Design review of a minibinder against a Bacillota mRNA interferase

The target is an mRNA interferase from Bacillota, and the sequence shown may be a single domain of it.

Target sequence: MKRGEVYLADLSPVQGSEQGGKRPVVIIQNNVGNRHSPTVIVAAITGKINKAKIPTHVEISKEAYKLDMDSVILLEQIRTVDKTRLQEKLTYLDEDKMREVNEALKVSLELEPKKKRKKNKTNRK

Starting design, a 65-residue minibinder: DRPRYFEQAKQVGEIAEKYGLLAFADPLEEGNTPYIEVVVQDKDLRLLAAIYFDKDGNLIKVKKQ

Backbone model:
Amino acid sequence: MKRGEVYLADLSPVQGSEQGGKRPVVIIQNNVGNRHSPTVIVAAITGKINKAKIPTHVEISKEAYKLDMDSVILLEQIRTVDKTRLQEKLTYLDEDKMREVNEALKVSLELEPKKKRKKNKTNRK
Amino acid sequence: DRPRYFEQAKQVGEIAEKYGLLAFADPLEEGNTPYIEVVVQDKDLRLLAAIYFDKDGNLIKVKKQ
């Protein structure tokens, strides 16, 4: 299991507004965690049926990724799951798509200041 | 042979868009019985409704917040 891979996952049972059932998820956890932890962090993938979107959504084409329908990654629907919930690997996202995922994650988790002071964070090396 | 619920899901998506709402659709199964779950949210991510259609496009149920 590696970051950017898409798996079919059984997300049942769920509560409230959670996305449940057997659906695609993308692994967003770093690969050190993916190797060593019994859990992984995933984002839900759902079918796209309207044009409305928010900055935490990343669109993925059914043709480019061999999915059954045009889809959206919901970076506001992130979840830690046991690896045993992941079934078959469906596809993987390329580097450019994962860059979009990274930007949506920053928005979802407020990891970037609104003043665009990102260079201060990147200079923390 | 293709389930007819995709058209119903698309219609929900069109209505949701007119009100500035988000809508998503997931084909699912219960046992071997296919259905679609259509989720409607506002832009503050509050779940407003989950709407379910069977393979023929008939409304099964609506769960509201």

The site spans the target's strand residues R23, T46, G47, H57 and L74, the loop from I49 to I54, and M69 in another loop. The binder's first strand lies against this surface, with a backbone hydrogen bond from its A25 to target G47, while its first helix reaches target N50, K51 and M69. All structures here are models, and every binding outcome is predicted from them rather than measured.

Each variant is made from, and compared with, the best design so far, called the working design. Mutations always refer to the binder.

Variant 1. L28E puts an acid on the first strand, where leucine only grazes target G20, G21, K22 and R23. Predicted binding is essentially unchanged, so L28 stays. The glutamate merely brushes target K22 and R23, forming no salt bridge despite their complementary charge.

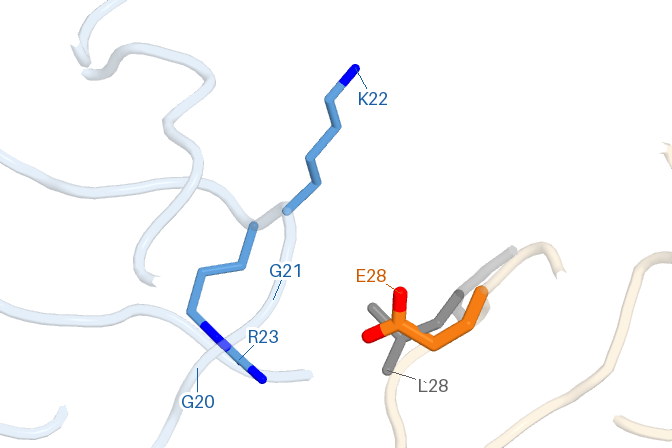
L28E beside target G20, G21, K22 and R23, with the old side chain in gray, the new one in orange and target residues in blue. These views use one predicted model apiece and draw its polar contacts as dashes; only those that persist from model to model count as bonds in the text.

Variant 2. A23Q replaces a first-strand alanine that rests against target I49 with a longer, polar residue. Predicted affinity falls, and A23 is retained. The binder can no longer be placed with confidence, so its new contacts are unknown. Glutamine may be too large for the space a methyl group occupies.

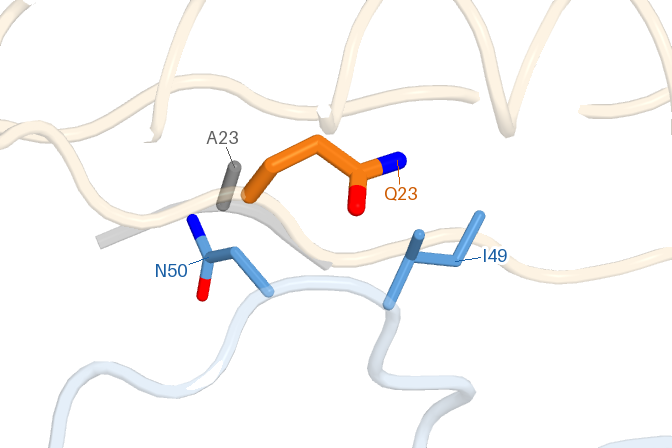
A23Q with target I49 and N50.

Variant 3. F6Y and G13H alter the first helix, where F6 leans on target M69 and G13 lightly touches target I49 and N50. The pair underperforms in silico and is dropped. No reliable arrangement of the complex emerges. Histidine could crowd the target loop where glycine has no side chain, but this variant cannot separate the two mutations.

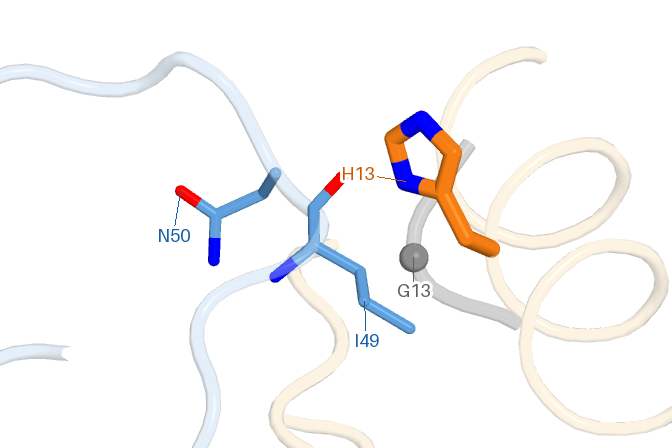
G13H with target I49 and N50.

Variant 4. L47F changes a loop residue that skims target S17, and I60L changes a fourth-strand residue with no lasting target contact. Predicted binding stays about level, and neither is kept. Neither new side chain engages the target consistently. Binder E17 loses its packing with target N50 and its bond to the K51 backbone, and binder D26 loses its packing with target R23, at no evident cost.

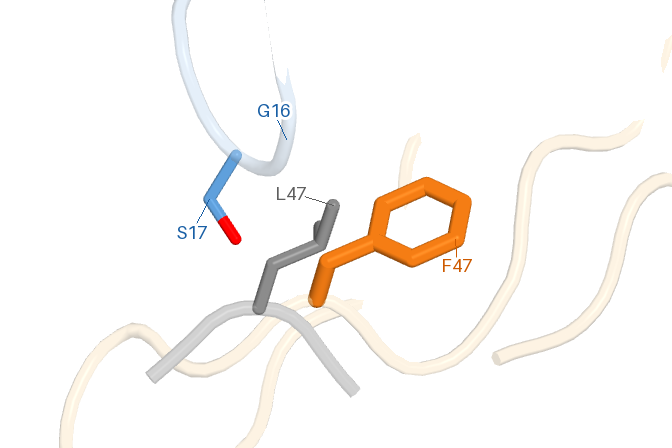
L47F near target G16 and S17.

Variant 5. K43S shortens a loop lysine in marginal contact with target I54. There is no clear predicted gain or loss, so K43 remains. Serine makes no stable target contact. Binder L47 gains a backbone hydrogen bond to target S17, while E17 and D26 lose the same contacts as in variant 4. The lysine probably contributes little.

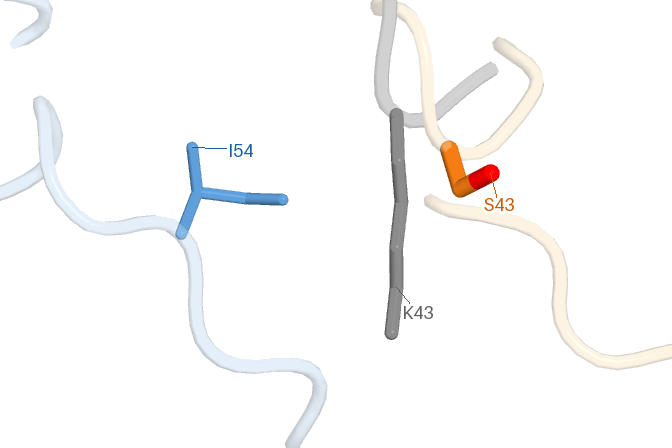
K43S near target I54.

Variant 6. A23F and F24Y enlarge neighbors on the first strand: A23 sits against target I49, and F24 against target T46, H57 and L74. Predicted binding is greatly reduced, and both are discarded. The model gives no dependable placement. Crowding at position 23 would agree with A23Q, though burying tyrosine's hydroxyl could also be costly.

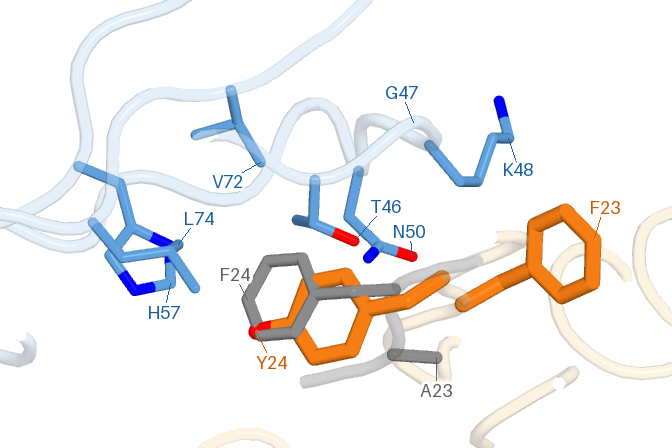
A23F and F24Y among target T46, G47, K48, N50, H57, V72 and L74.

Variant 7. A25G removes the methyl group from a residue that contacts target I49 and hydrogen bonds to target G47. Predicted affinity holds roughly steady, and alanine stays. Glycine gives up the I49 contact but preserves the backbone-to-backbone bond, which suggests that the methyl group is dispensable.

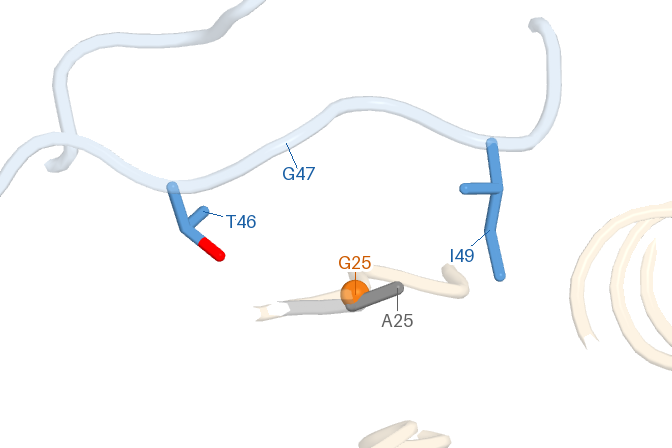
A25G with target T46, G47 and I49.

Variant 8. E17K reverses the charge of a first-helix residue that lies against target N50 and K51 and hydrogen bonds to the K51 backbone. The result is a predicted loss, and the mutation is set aside. The bound geometry is uncertain. Lysine's side chain cannot accept a hydrogen bond as a carboxylate does, and it may also repel target K51.

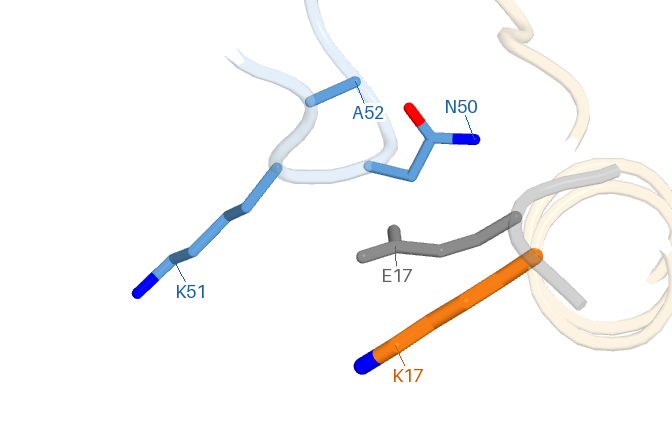
E17K beside target N50, K51 and A52.

Variant 9. A23I places a branched hydrophobic residue where alanine meets target I49. Predicted affinity falls sharply, so alanine is again retained. No trustworthy complex is available to inspect. Since glutamine and isoleucine both do poorly here, size is a likelier limit than polarity.

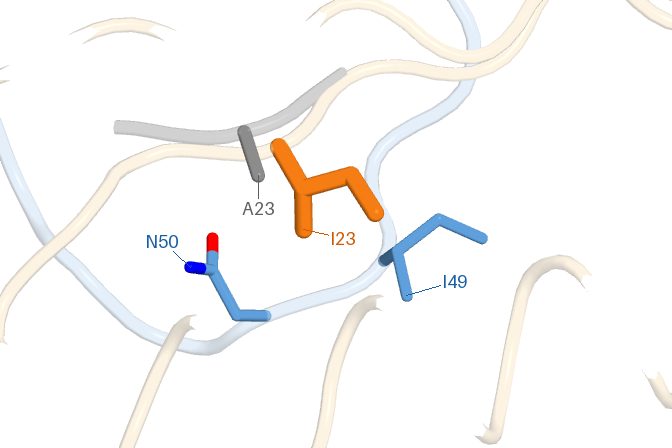
A23I with target I49 and N50.

Variant 10. K43I makes the loop position that grazes target I54 hydrophobic. Predicted binding is effectively unchanged, and the working design keeps lysine. Isoleucine touches I54 just as lightly, so this position seems too peripheral to reward a nonpolar side chain.

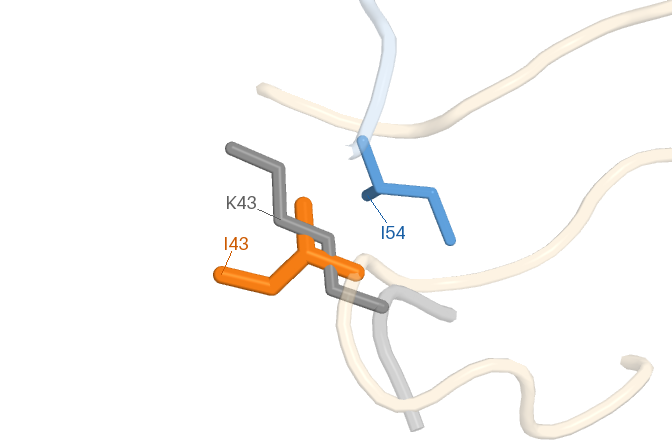
K43I near target I54.

Variant 11. L28R brings a long, basic side chain to the strand position that brushes target G20 through R23. Predicted binding is improved, and L28R enters the working design. Arginine hydrogen bonds to the backbones of target G20 and K22, which plausibly outweighs its closeness to the positive target R23. Glutamate's side chain could not donate such bonds. Elsewhere, binder L47 gains a backbone hydrogen bond to target S17, while binder E17 and L21 lose contacts with target N50, and binder L22 with target A52.

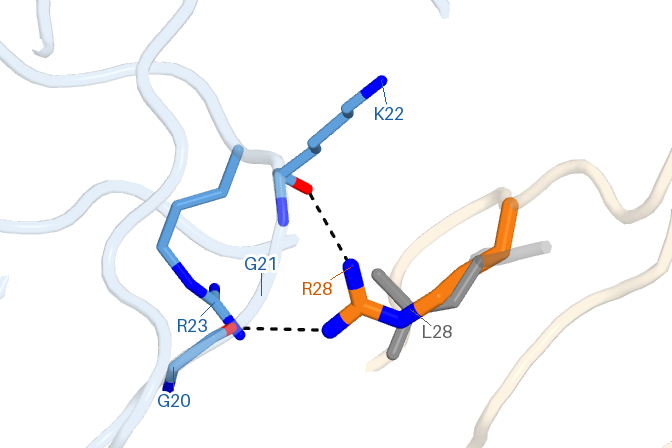
L28R beside target G20, G21, K22 and R23.

Variant 12. E17V removes the acid resting on target K51, and R28E reverses the charge of the arginine bonded to the target G20 and K22 backbones. A large predicted loss follows, and neither is adopted. The binder's position is unresolved. Losing polar interactions at both sites is a reasonable explanation, but each mutation's share is unknown.

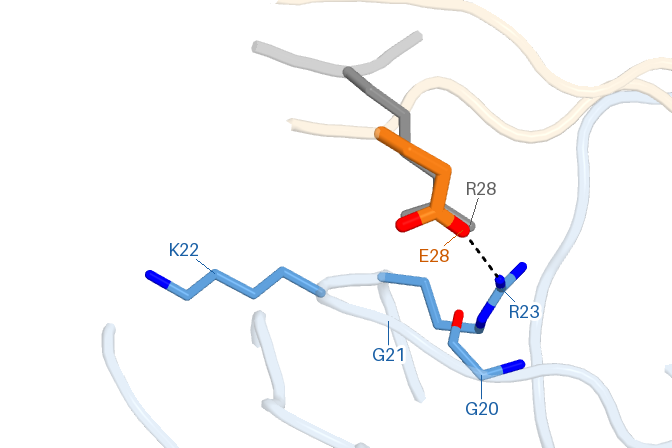
R28E beside target G20, G21, K22 and R23.

Variant 13. F24L exchanges the ring that now contacts target T46, H57 and V72 for a smaller aliphatic group. Predicted binding is reduced, and F24 stays. Leucine meets target T46, K48 and L74, leaving H57 and V72. Binder L21 and L22 recover their contacts with target N50 and A52, but binder D26 loses packing with target T46, and binder R28 and L47 lose their bonds to target K22 and S17. The broad ring probably fills this patch better and helps seat the strand.

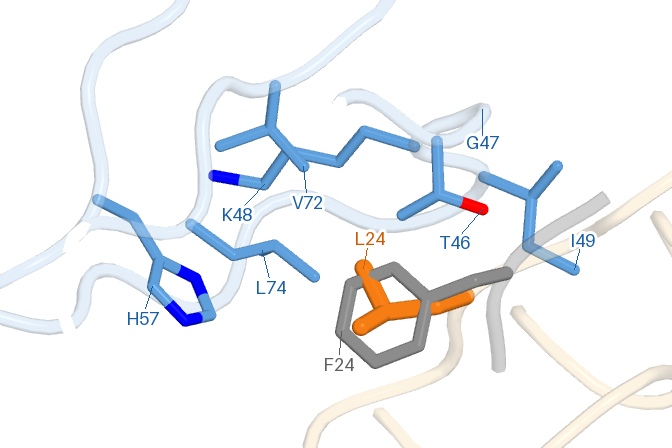
F24L among target T46, K48, H57, V72 and L74.

Variant 14. F6Y adds a hydroxyl to the ring on target M69, and Q41K changes a second-strand residue in faint contact with target S17 and Q19. This variant outperforms the working design in silico, and both mutations are carried forward. Tyrosine still rests on M69, while lysine only skims target S17, Q19 and Q77. These contacts do not explain the gain or show which mutation supplies it. Tolerance of tyrosine here does hint that G13H is the liability in variant 3.

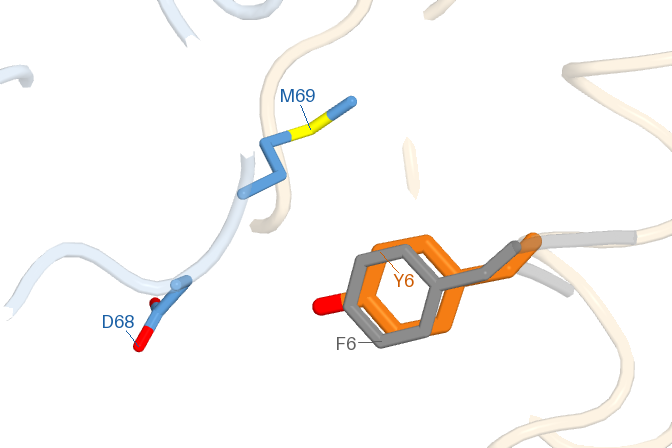
F6Y with target D68 and M69.

Variant 15. E17D shortens the helix acid, which at this stage only grazes target K51. Predicted affinity rises, and E17D joins the working design. Aspartate fits against target N50 and K51, hydrogen bonding to N50 and the K51 backbone, and binder L21 regains its backbone bond to N50. The shorter side chain appears to hold the carboxylate at a better distance from this loop.

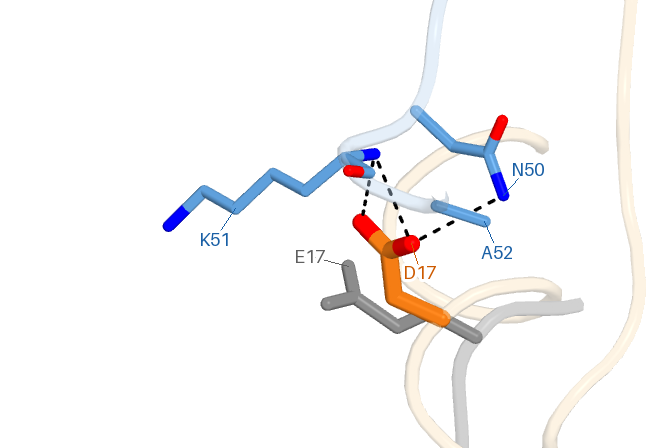
E17D beside target N50, K51 and A52.

Variant 16. Y6G removes the ring lying on target M69, and E14R reverses a helix charge that just reaches target I49. Predicted binding is about the same, so neither is kept. Neither new residue maintains a target contact. Binder A25 also loses touch with M69, while binder D17 gains a bond to the target A52 backbone. The ring may be nonessential, although compensation by E14R is possible.

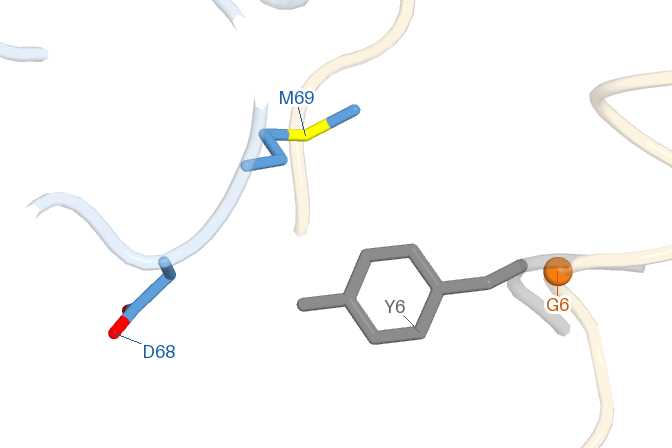
Y6G with target D68 and M69.

Variant 17. A25L and D26Q alter the first strand. A25 bonds to the target G47 backbone and contacts target I49 and M69, while D26 forms a salt bridge with target R23 and both touches and hydrogen bonds to target T46. Predicted affinity falls steeply, and the pair is rejected. Leucine keeps alanine's contacts and adds a backbone bond to T46. Glutamine hydrogen bonds to R23 and the target K22 backbone, but loses the salt bridge and its T46 contacts, and binder R28 loses its bond to K22. The missing charge is a likely cause, though leucine's bulk may contribute.

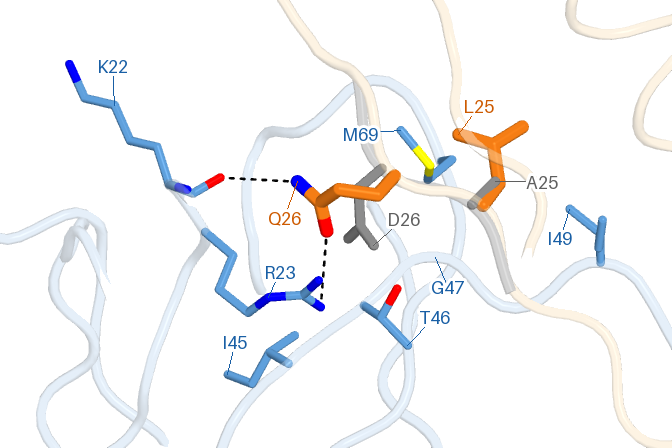
A25L and D26Q among target K22, R23, T46, G47, I49 and M69.

The best design overall is variant 15, which carries F6Y, E17D, L28R and Q41K. Its predicted binding is greatly improved over the starting design, and its interface is modelled with confidence.

Final design: DRPRYYEQAKQVGEIADKYGLLAFADPREEGNTPYIEVVVKDKDLRLLAAIYFDKDGNLIKVKKQ

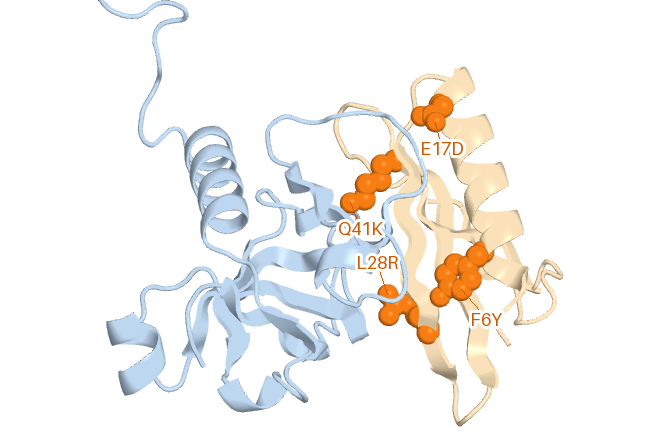
The final complex, with the target in pale blue, the binder in pale orange and side chains that differ from the start as orange spheres.

The predictions favor an interface built on the binder's first strand. Position 23 needs a small side chain against target I49, and position 24 suits phenylalanine against target T46, H57 and V72. Position 25 supplies a backbone bond to target G47 with either alanine or glycine. Aspartate at 26 appears to suit target R23 and T46, though the evidence comes from a paired mutation, and arginine at 28 reaches the target G20 and K22 backbones.

On the helix, the predictions favor a short acid at binder position 17, facing target N50 and K51. Binder Y6 and K41 bring a predicted gain when introduced together; in the final model, Y6 rests on target M69 and K41 bonds to the target S17 backbone. Binder positions 43, 47 and 60 seem indifferent to the substitutions tried. The changes to avoid, on these predictions, are added bulk at 23 and possibly 13, leucine in place of the ring at 24, a positive charge at 17, and probably loss of the acid at 26.